# Reading a nanobody interface with ribosomal protein bL25

The target is bL25, a protein of the large ribosomal subunit, from Chloroflexota; the sequence may represent one domain of it. The site spans strands, adjoining loops and a helix residue, mixing hydrophobic and charged side chains.

Target: MEKAVLNATLRTVKGKKVGALRREGKLPAVLYGHHFDATPITLDLREATRTLHGLTASSLVYINLDGKEHAALVREKQRDYLRNVIKHVDFQIVSLTEKIRANVNIVLEGVSPAVKDFNGVIISEMDSVEVEALPQDLPEKIVLDLSSLKKIGDHFTVKDLVVSDKVHIHAEPDEVVVIVTLAKEEEAAPAAEGEAVAAEPEVIEKGKKEEEEAE

Starting nanobody: EVQLVESGGGVVQPGRSLRLSCAASGFTISDFTMHWVRQAPGKGLEWIGNIGLSGNTNYNPSLKSLVTISRDDSTNTLYLQMNSLRAEDTAIYYCAREPDDIGSLYTILAYWGKGTLVTVSS

Co-folded model of the target and the binder:
Amino acid sequence: MEKAVLNATLRTVKGKKVGALRREGKLPAVLYGHHFDATPITLDLREATRTLHGLTASSLVYINLDGKEHAALVREKQRDYLRNVIKHVDFQIVSLTEKIRANVNIVLEGVSPAVKDFNGVIISEMDSVEVEALPQDLPEKIVLDLSSLKKIGDHFTVKDLVVSDKVHIHAEPDEVVVIVTLAKEEEAAPAAEGEAVAAEPEVIEKGKKEEEEAE
Amino acid sequence: EVQLVESGGGVVQPGRSLRLSCAASGFTISDFTMHWVRQAPGKGLEWIGNIGLSGNTNYNPSLKSLVTISRDDSTNTLYLQMNSLRAEDTAIYYCAREPDDIGSLYTILAYWGKGTLVTVSS
Repeated sequence: MEKAVLNATLRTVKGKKVGALRREGKLPAVLYGHHFDATPITLDLREATRTLHGLTASSLVYINLDGKEHAALVREKQRDYLRNVIKHVDFQIVSLTEKIRANVNIVLEGVSPAVKDFNGVIISEMDSVEVEALPQDLPEKIVLDLSSLKKIGDHFTVKDLVVSDKVHIHAEPDEVVVIVTLAKEEEAAPAAEGEAVAAEPEVIEKGKKEEEEAE
Repeated sequence: EVQLVESGGGVVQPGRSLRLSCAASGFTISDFTMHWVRQAPGKGLEWIGNIGLSGNTNYNPSLKSLVTISRDDSTNTLYLQMNSLRAEDTAIYYCAREPDDIGSLYTILAYWGKGTLVTVSS
């Protein structure tokens, strides 16, 4: 995979004048680290948008600043959703020889038989997990296959998350990540129920009229 | 332990090309910015260039057209290609690595090889 590289320059424009940089095709950002004072920088907006597309909080980026290259993680990316543009980016400098902490997204794939066959809904209790690893060992995502959730009440916990032996997960192993629960009989039951239904990707099975489901 | 061993030096005629090698051990070469530096007889140290974490290179402007820095991650080896050599390129050539500490905008060279002598003469 090609490495993500961005060319940066030191930024002296601050405050109210920073907005003008975006109109000139520039993107304000900050580069900081454990032993590194927060340093305002400027990126090319088009290049940054292209390079940062699809990157996550666990993705490694190389910032070339005045002939010195810094390995960094994207810690915050501010977007103007009305204009659909990036407004500001925070980069944290990391050492490739020291372990760091980052949040890794948990991605659900597949179709749960409990949803399809038993009118269940998927509840995601955790959409990301904090891990510790060397920057180059950070996974971009952790995939859970919903096909393993065969019955109402089936779940995944943190111990079911698959990562390399180079990665340490900072979460309780028994903490629930995903669970299948029974869909409410009032399918139109509004969010006024008060339960925080975090998962939008629930699959609502058509009502099963099978009277002879044998197991 | 960190160890850098340069090789490939020797006597070479003016106008010829030469490739120097720097074998690294005790660390992964792509985890650090690596540098080439030379010292001509009776002179101070002259920075030649570097290769960064992503593989980007930077060169001393006075040497940019004459040198190329590369590395081979599979053999953990740094290279310096020098072309159109001149008598003034006679020097001891060192490879160097930056320290483990990345808390500075400034370049610091903490680990050095013993150097390899290049003599350009007829």

All structures and binding effects here, however plausible, are computed rather than measured. Numbering runs sequentially along each chain, without an antibody scheme. Residues belong to the nanobody unless identified as the target's. Each mutant is made from and compared with the reference, the best design so far, initially the starting nanobody.

## Ser30Asp/Ile102Leu/Tyr106His

What follows from a set that swaps isoleucine for its isomer?

Prediction: Affinity is expected to stay level, and the reference stands. Ile102 rests against target Ile93, Val94 and Ser95, whereas leucine only grazes the first two. Asn56 also loses its hydrogen bond to target Glu69, so the contacts do not explain the tie.

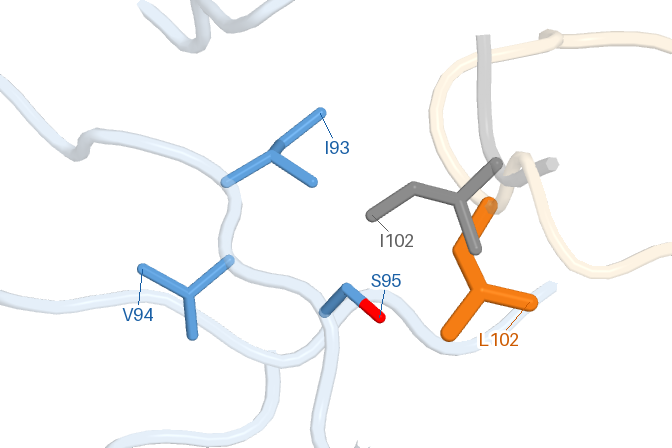
Ile102Leu beside target Ile93, Val94 and Ser95, with the old side chain gray, the new orange and target residues blue. Dashes in these pictures mark polar contacts in a single prediction; some don't hold up in repeat predictions, and the text doesn't count them.

## Phe32Ser/Gly55Arg/Asn56Pro

How do a smaller CDR1 residue and a stiffer CDR2 fare?

Prediction: The mutant is far inferior by the score and cannot be placed reliably. In the reference, Phe32 contacts target Thr97 and Asn56 hydrogen-bonds to target Glu69. Losing these side chains, or restricting the backbone, may be responsible.

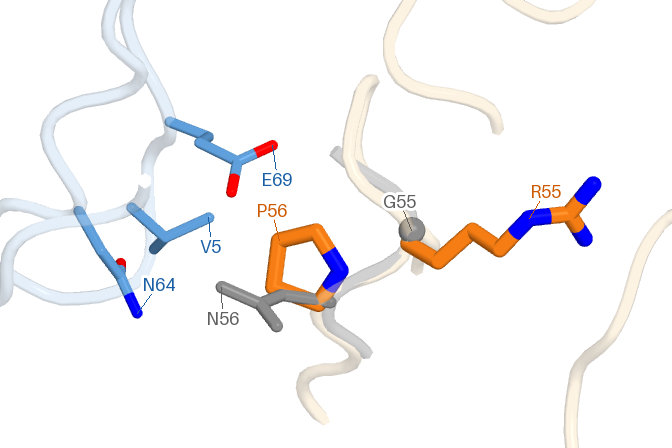
Asn56Pro/Gly55Arg overlaid on the reference pose, near target Val5, Asn64 and Glu69.

## Asp31Phe/Asn56Arg/Leu105Pro

What does one substitution in each CDR do?

Prediction: Predicted affinity falls. Phe31 keeps the contact with target Leu96 and adds Gln136, while position 56 switches its hydrogen bond from target Glu69 to Asn7. Position 105 leaves target Phe36, and Leu53 leaves target Leu96; these losses may outweigh the gain.

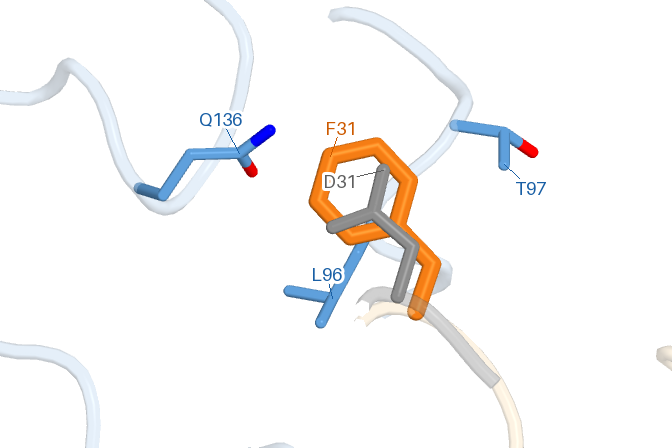
Asp31Phe beside target Leu96, Thr97 and Gln136.

## Asp31Tyr/Ile102Pro/Leu105Ile

How does tyrosine in CDR1 combine with proline and isoleucine in CDR3?

Prediction: Predicted affinity rises, and this mutant becomes the reference. Where aspartate meets only target Leu96, Tyr31 lies against target Leu96, Thr97 and Gln136, hydrogen-bonding to the last. Pro102 preserves the packing against target Ile93 to Ser95 and adds a backbone hydrogen bond to target His70.

Asp100 gains hydrogen bonds to target Ser95 and Thr97, and Leu53 reaches target His70, although position 105 loses target Phe36. Proline may steady a useful loop shape, but no substitution can be credited alone.

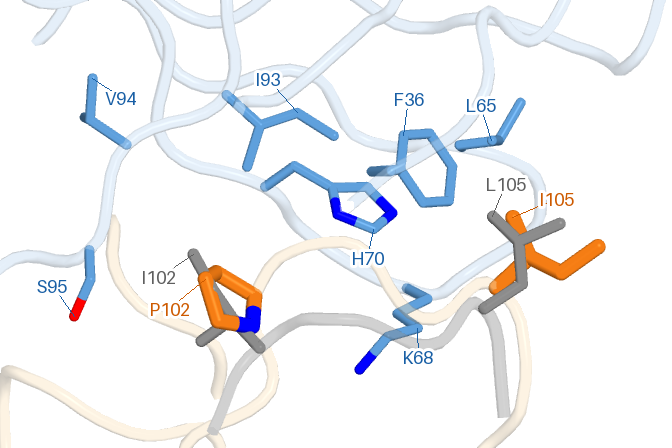
Ile102Pro/Leu105Ile among target Phe36, Lys68, His70 and Ile93 to Ser95.

## Gly55Val/Pro102Asn/Ser104Gln

What happens with two amides in CDR3 and valine in CDR2?

Prediction: The score is essentially unchanged, so the reference stays. Asn102 gives up proline's contacts, and Asp100 loses its bond to target Ser95. Asp101 may compensate by hydrogen-bonding to target His70 and packing against target His70 and Ile93.

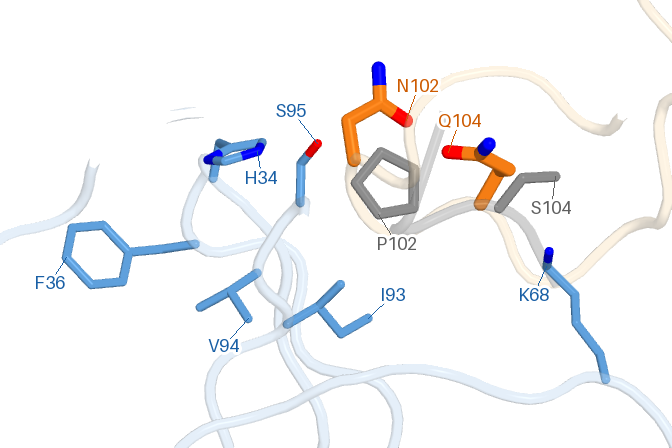
Pro102Asn/Ser104Gln near target His34, Phe36, Lys68 and Ile93 to Ser95.

## Tyr31Asp/Pro102Ser/Tyr106Glu

How does the site respond to two acids and a serine?

Prediction: These are expected to reduce affinity sharply. No dependable pose emerges. Removing the rings that meet the target's Ile93 to Thr97 stretch probably costs packing, and acids are expensive to bury.

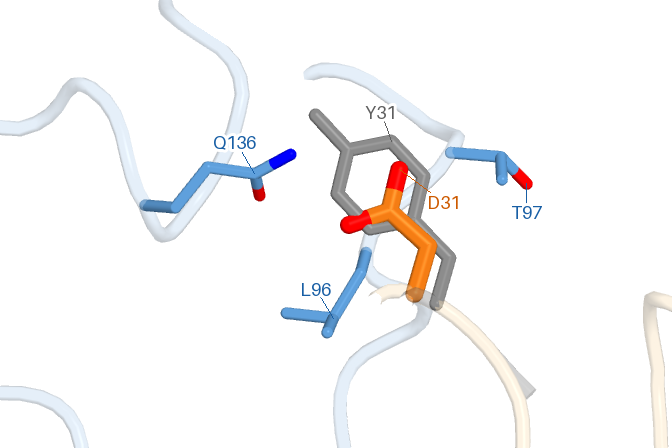
Tyr31Asp with target Leu96, Thr97 and Gln136.

## Tyr31Arg/Leu53Ser/Gly55Met

What if position 53 shrinks while 31 gains charge and 55 grows?

Prediction: Modelled affinity falls steeply, with no trustworthy placement. Serine probably cannot replace Leu53's packing against target Tyr62 and Glu69 to Ala71, and arginine may suit target Leu96 less than tyrosine does.

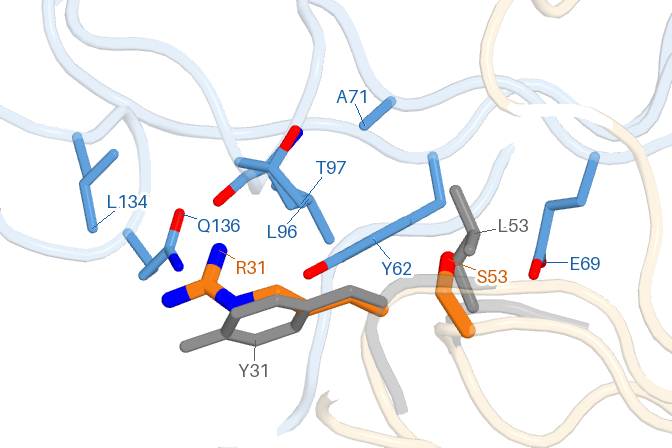
Leu53Ser/Tyr31Arg overlaid on the reference pose, near target Tyr62, Glu69, Leu96 and Gln136.

## Tyr31Trp/Glu98Trp/Pro102His

What is the effect of three larger aromatic side chains?

Prediction: By the score, the mutant is greatly inferior, and its pose is uncertain. Trp98 cannot make glutamate's salt bridge with target Lys68, and the other rings may crowd surfaces that Tyr31 and Pro102 already cover.

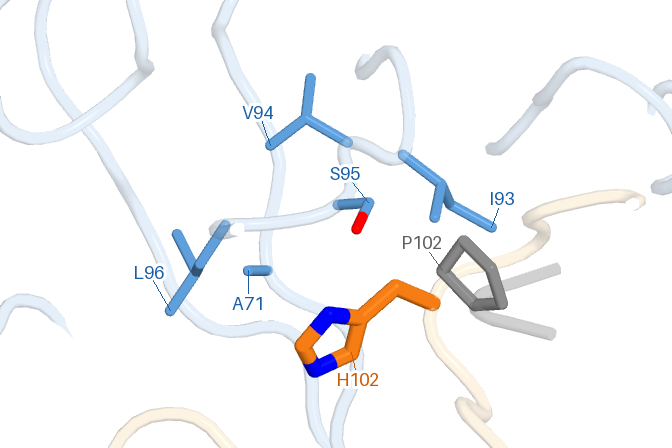
Pro102His beside target Ala71 and Ile93 to Leu96.

## Thr33Val/Gly52His/Ile105Met

How do histidine at 52 and methionine at 105 perform alongside valine?

Prediction: The set is expected to reduce affinity. Light contacts become closer ones, His52 with target Lys68 and Glu69, and Met105 with target Leu65. However, Leu53 loses its packing against target His70 and Ala71, suggesting that new contacts come at a neighbor's expense.

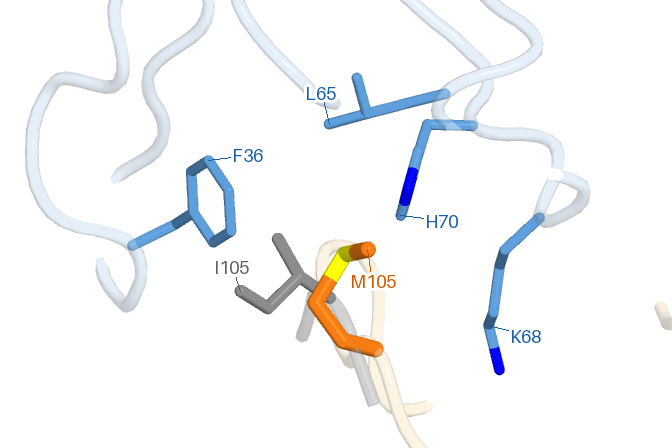
Ile105Met near target Phe36, Leu65, Lys68 and His70.

## Leu53Val/Ser54Trp/Asn58Gly

What comes of redistributing bulk along CDR2?

Prediction: Computed affinity falls a long way, and no convincing complex forms. Ser54 normally sits against target Tyr62 and hydrogen-bonds to target Glu69 through backbone and side chain. Tryptophan may not fit there, while Gly58 removes a bond to the backbone of target Gly67.

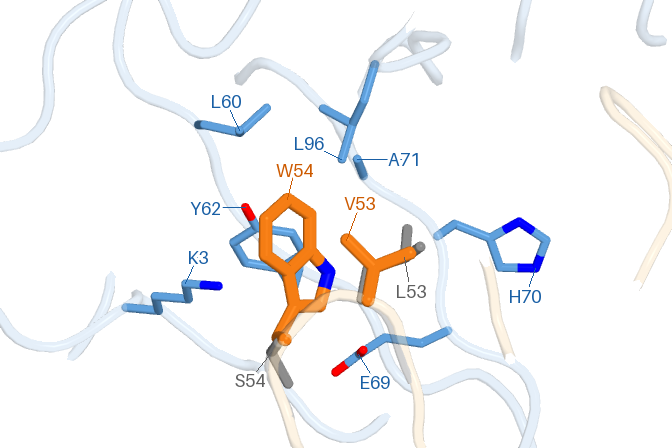
Leu53Val/Ser54Trp overlaid on the reference pose, near target Tyr62, Glu69 and Ala71.

## Tyr31Phe/Gly55Lys/Tyr106Trp

Do two aromatic exchanges and a lysine matter?

Prediction: This mutant is inferior by the score. Phe31 keeps tyrosine's packing but lacks the hydroxyl to bond with target Gln136, and Asp100 loses its bonds to target Ser95 and Thr97. Gains, including a Trp106 backbone bond to target Lys68, apparently fall short.

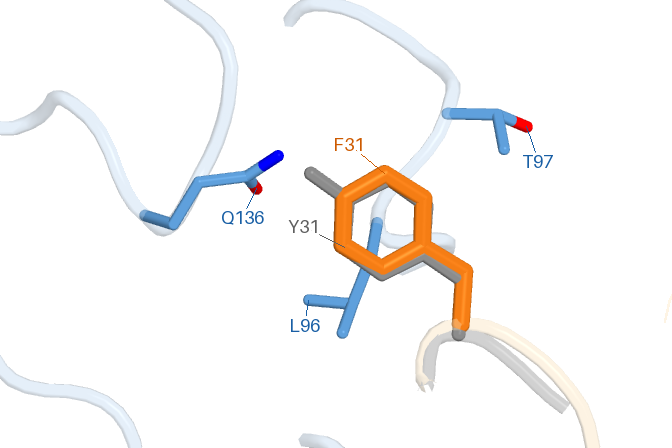
Tyr31Phe beside target Leu96, Thr97 and Gln136.

## Tyr31Met/Ser54Gln/Asn56Tyr

What if positions 31 and 54 become flexible and 56 aromatic?

Prediction: A large fall in affinity is predicted, with the pose unresolved. Methionine lacks Tyr31's ring and hydroxyl, and glutamine, though polar, may be too long to reproduce serine's bond to target Glu69.

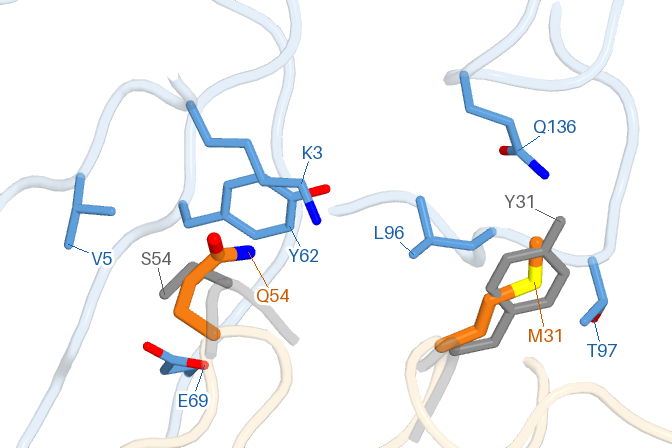
Ser54Gln/Tyr31Met near target Tyr62, Glu69, Leu96 and Gln136.

## Gly52Ser/Asn56Pro/Asn58Val

How does CDR2 respond to serine, proline and valine?

Prediction: The trio is expected to reduce affinity greatly, and placement is unreliable. Valine cannot supply Asn58's hydrogen bond to target Gly67. Asn56 only brushes the target in the reference, so any harm from proline may come through loop shape.

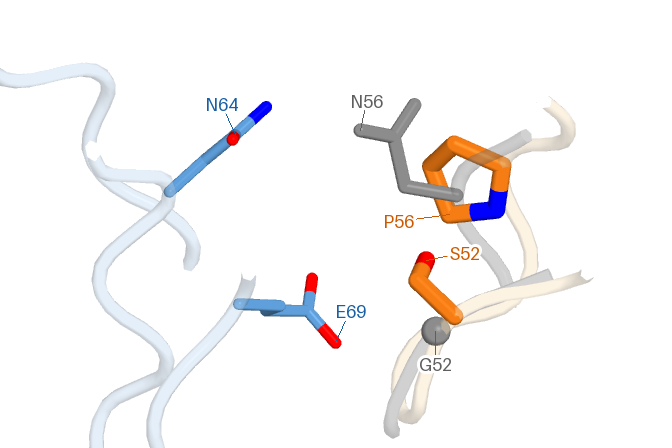
Gly52Ser/Asn56Pro beside target Asn64 and Glu69.

## Tyr31Met/Ser54Met/Gly103Leu

What do three nonpolar replacements bring?

Prediction: The result is far inferior by the score, without a credible pose. The methionines remove hydroxyls that bond to target Gln136 and Glu69. Leucine may also crowd the space where Gly103 skims target Phe36, His70 and Ile93.

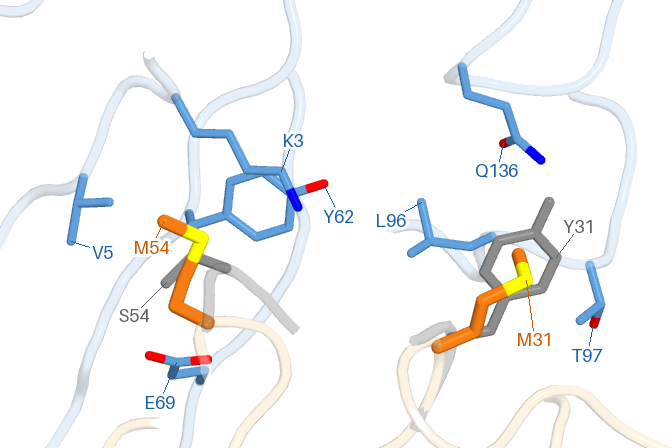
Ser54Met/Tyr31Met near target Tyr62, Glu69, Leu96 and Gln136.

## Thr33Ala/Ser54Tyr/Ser104Asp

What happens when three small hydroxyl residues are replaced?

Prediction: Expected affinity falls sharply, and the model settles on no clear arrangement. Thr33 and Ser104 make little or no target contact in the reference, so crowding by Tyr54 near target Tyr62 and Glu69 is a plausible cause.

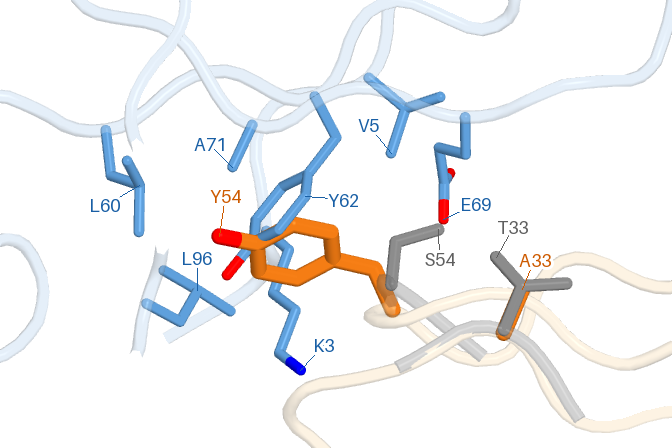
Ser54Tyr/Thr33Ala overlaid on the reference pose, near target Lys3, Tyr62 and Glu69.

## Phe32Arg/Leu53Ile/Ile105Phe

How does an isomer at 53 fare with arginine at 32 and phenylalanine at 105?

Prediction: Together they are expected to reduce affinity severely, leaving the pose in doubt. Isoleucine branches nearer the backbone and may disturb Leu53's fit against target Tyr62, while arginine removes the ring beside target Thr97.

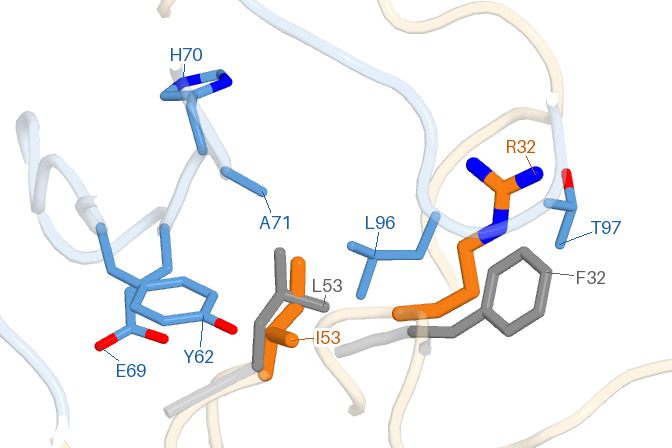
Leu53Ile/Phe32Arg near target Tyr62, Glu69, Ala71 and Thr97.

## Gly52Phe/Ile105Leu/Thr107Ile

What does a ring at 52 do alongside two aliphatic CDR3 substitutions?

Prediction: The combination is expected to enhance affinity and becomes the reference. Gly52 only grazes target Glu69, whereas Phe52 spreads across target Asn64, Gly67, Lys68 and Glu69. Leu105 and Ile107 touch lightly, but the Ser104 and Tyr106 backbones gain hydrogen bonds to target Lys68.

Leu53 loses target His70, and Pro102 loses target Ile93. The ring may more than compensate by covering backbone and the nonpolar stems of polar side chains, though its effect is not isolated.

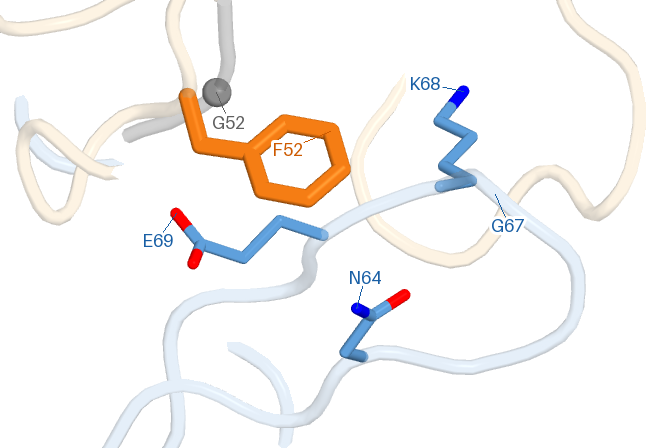
Gly52Phe beside target Asn64, Gly67, Lys68 and Glu69.

## Phe32Gln/Glu98Gln/Tyr106Asp

What if two aromatics become smaller polar residues and glutamate turns neutral?

Prediction: Predicted affinity falls heavily. Position 32 loses target Thr97, and position 106 loses its backbone bond to target Lys68, although Asp101 gains one. Phe52, Asp100 and Pro102 also shed contacts, suggesting a broadly loosened interface.

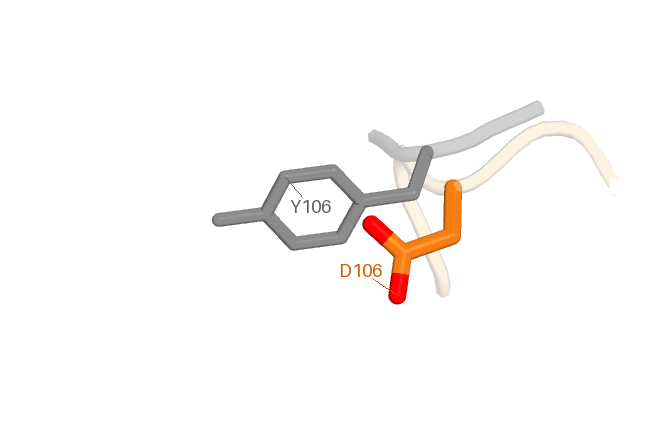
Tyr106Asp, with no target residue near enough to draw.

## What this target wants

The best design combines Asp31Tyr/Gly52Phe/Ile102Pro/Thr107Ile, with position 105 back at leucine. It is far superior to the start by the score, and its predicted interface is moderately confident.

Final nanobody: EVQLVESGGGVVQPGRSLRLSCAASGFTISYFTMHWVRQAPGKGLEWIGNIFLSGNTNYNPSLKSLVTISRDDSTNTLYLQMNSLRAEDTAIYYCAREPDDPGSLYIILAYWGKGTLVTVSS

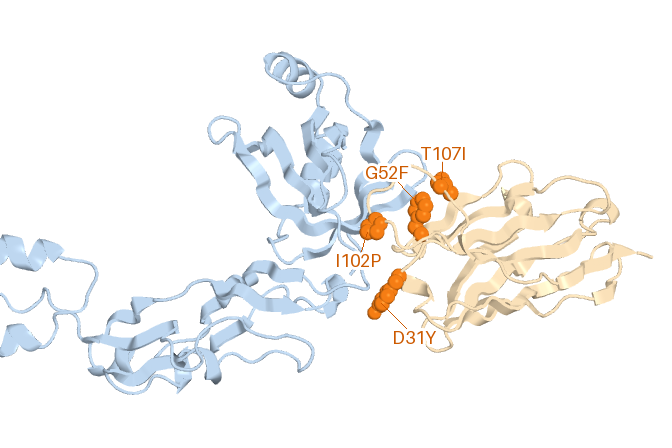
The final complex, with the target pale blue, the nanobody pale orange and side chains differing from the start as orange spheres.

The predictions favor covering two patches. Around target Val94 to Thr97 and Gln136, they favor a hydrogen-bonding aromatic at 31, phenylalanine at 32, an acceptor such as Asp100, and compact Pro102, although one mutant with asparagine there ties. Around target Tyr62 to Glu69, they favor a nonpolar ring at 52, leucine at 53, a small hydroxyl at 54, and backbone bonds from 104 and 106 to target Lys68.

They disfavor sets that enlarge Ser54, replace Phe32, Leu53, Asn58 or Glu98, remove Tyr31, or put proline at 56. Because every mutant changes three positions, each of these preferences remains an inference.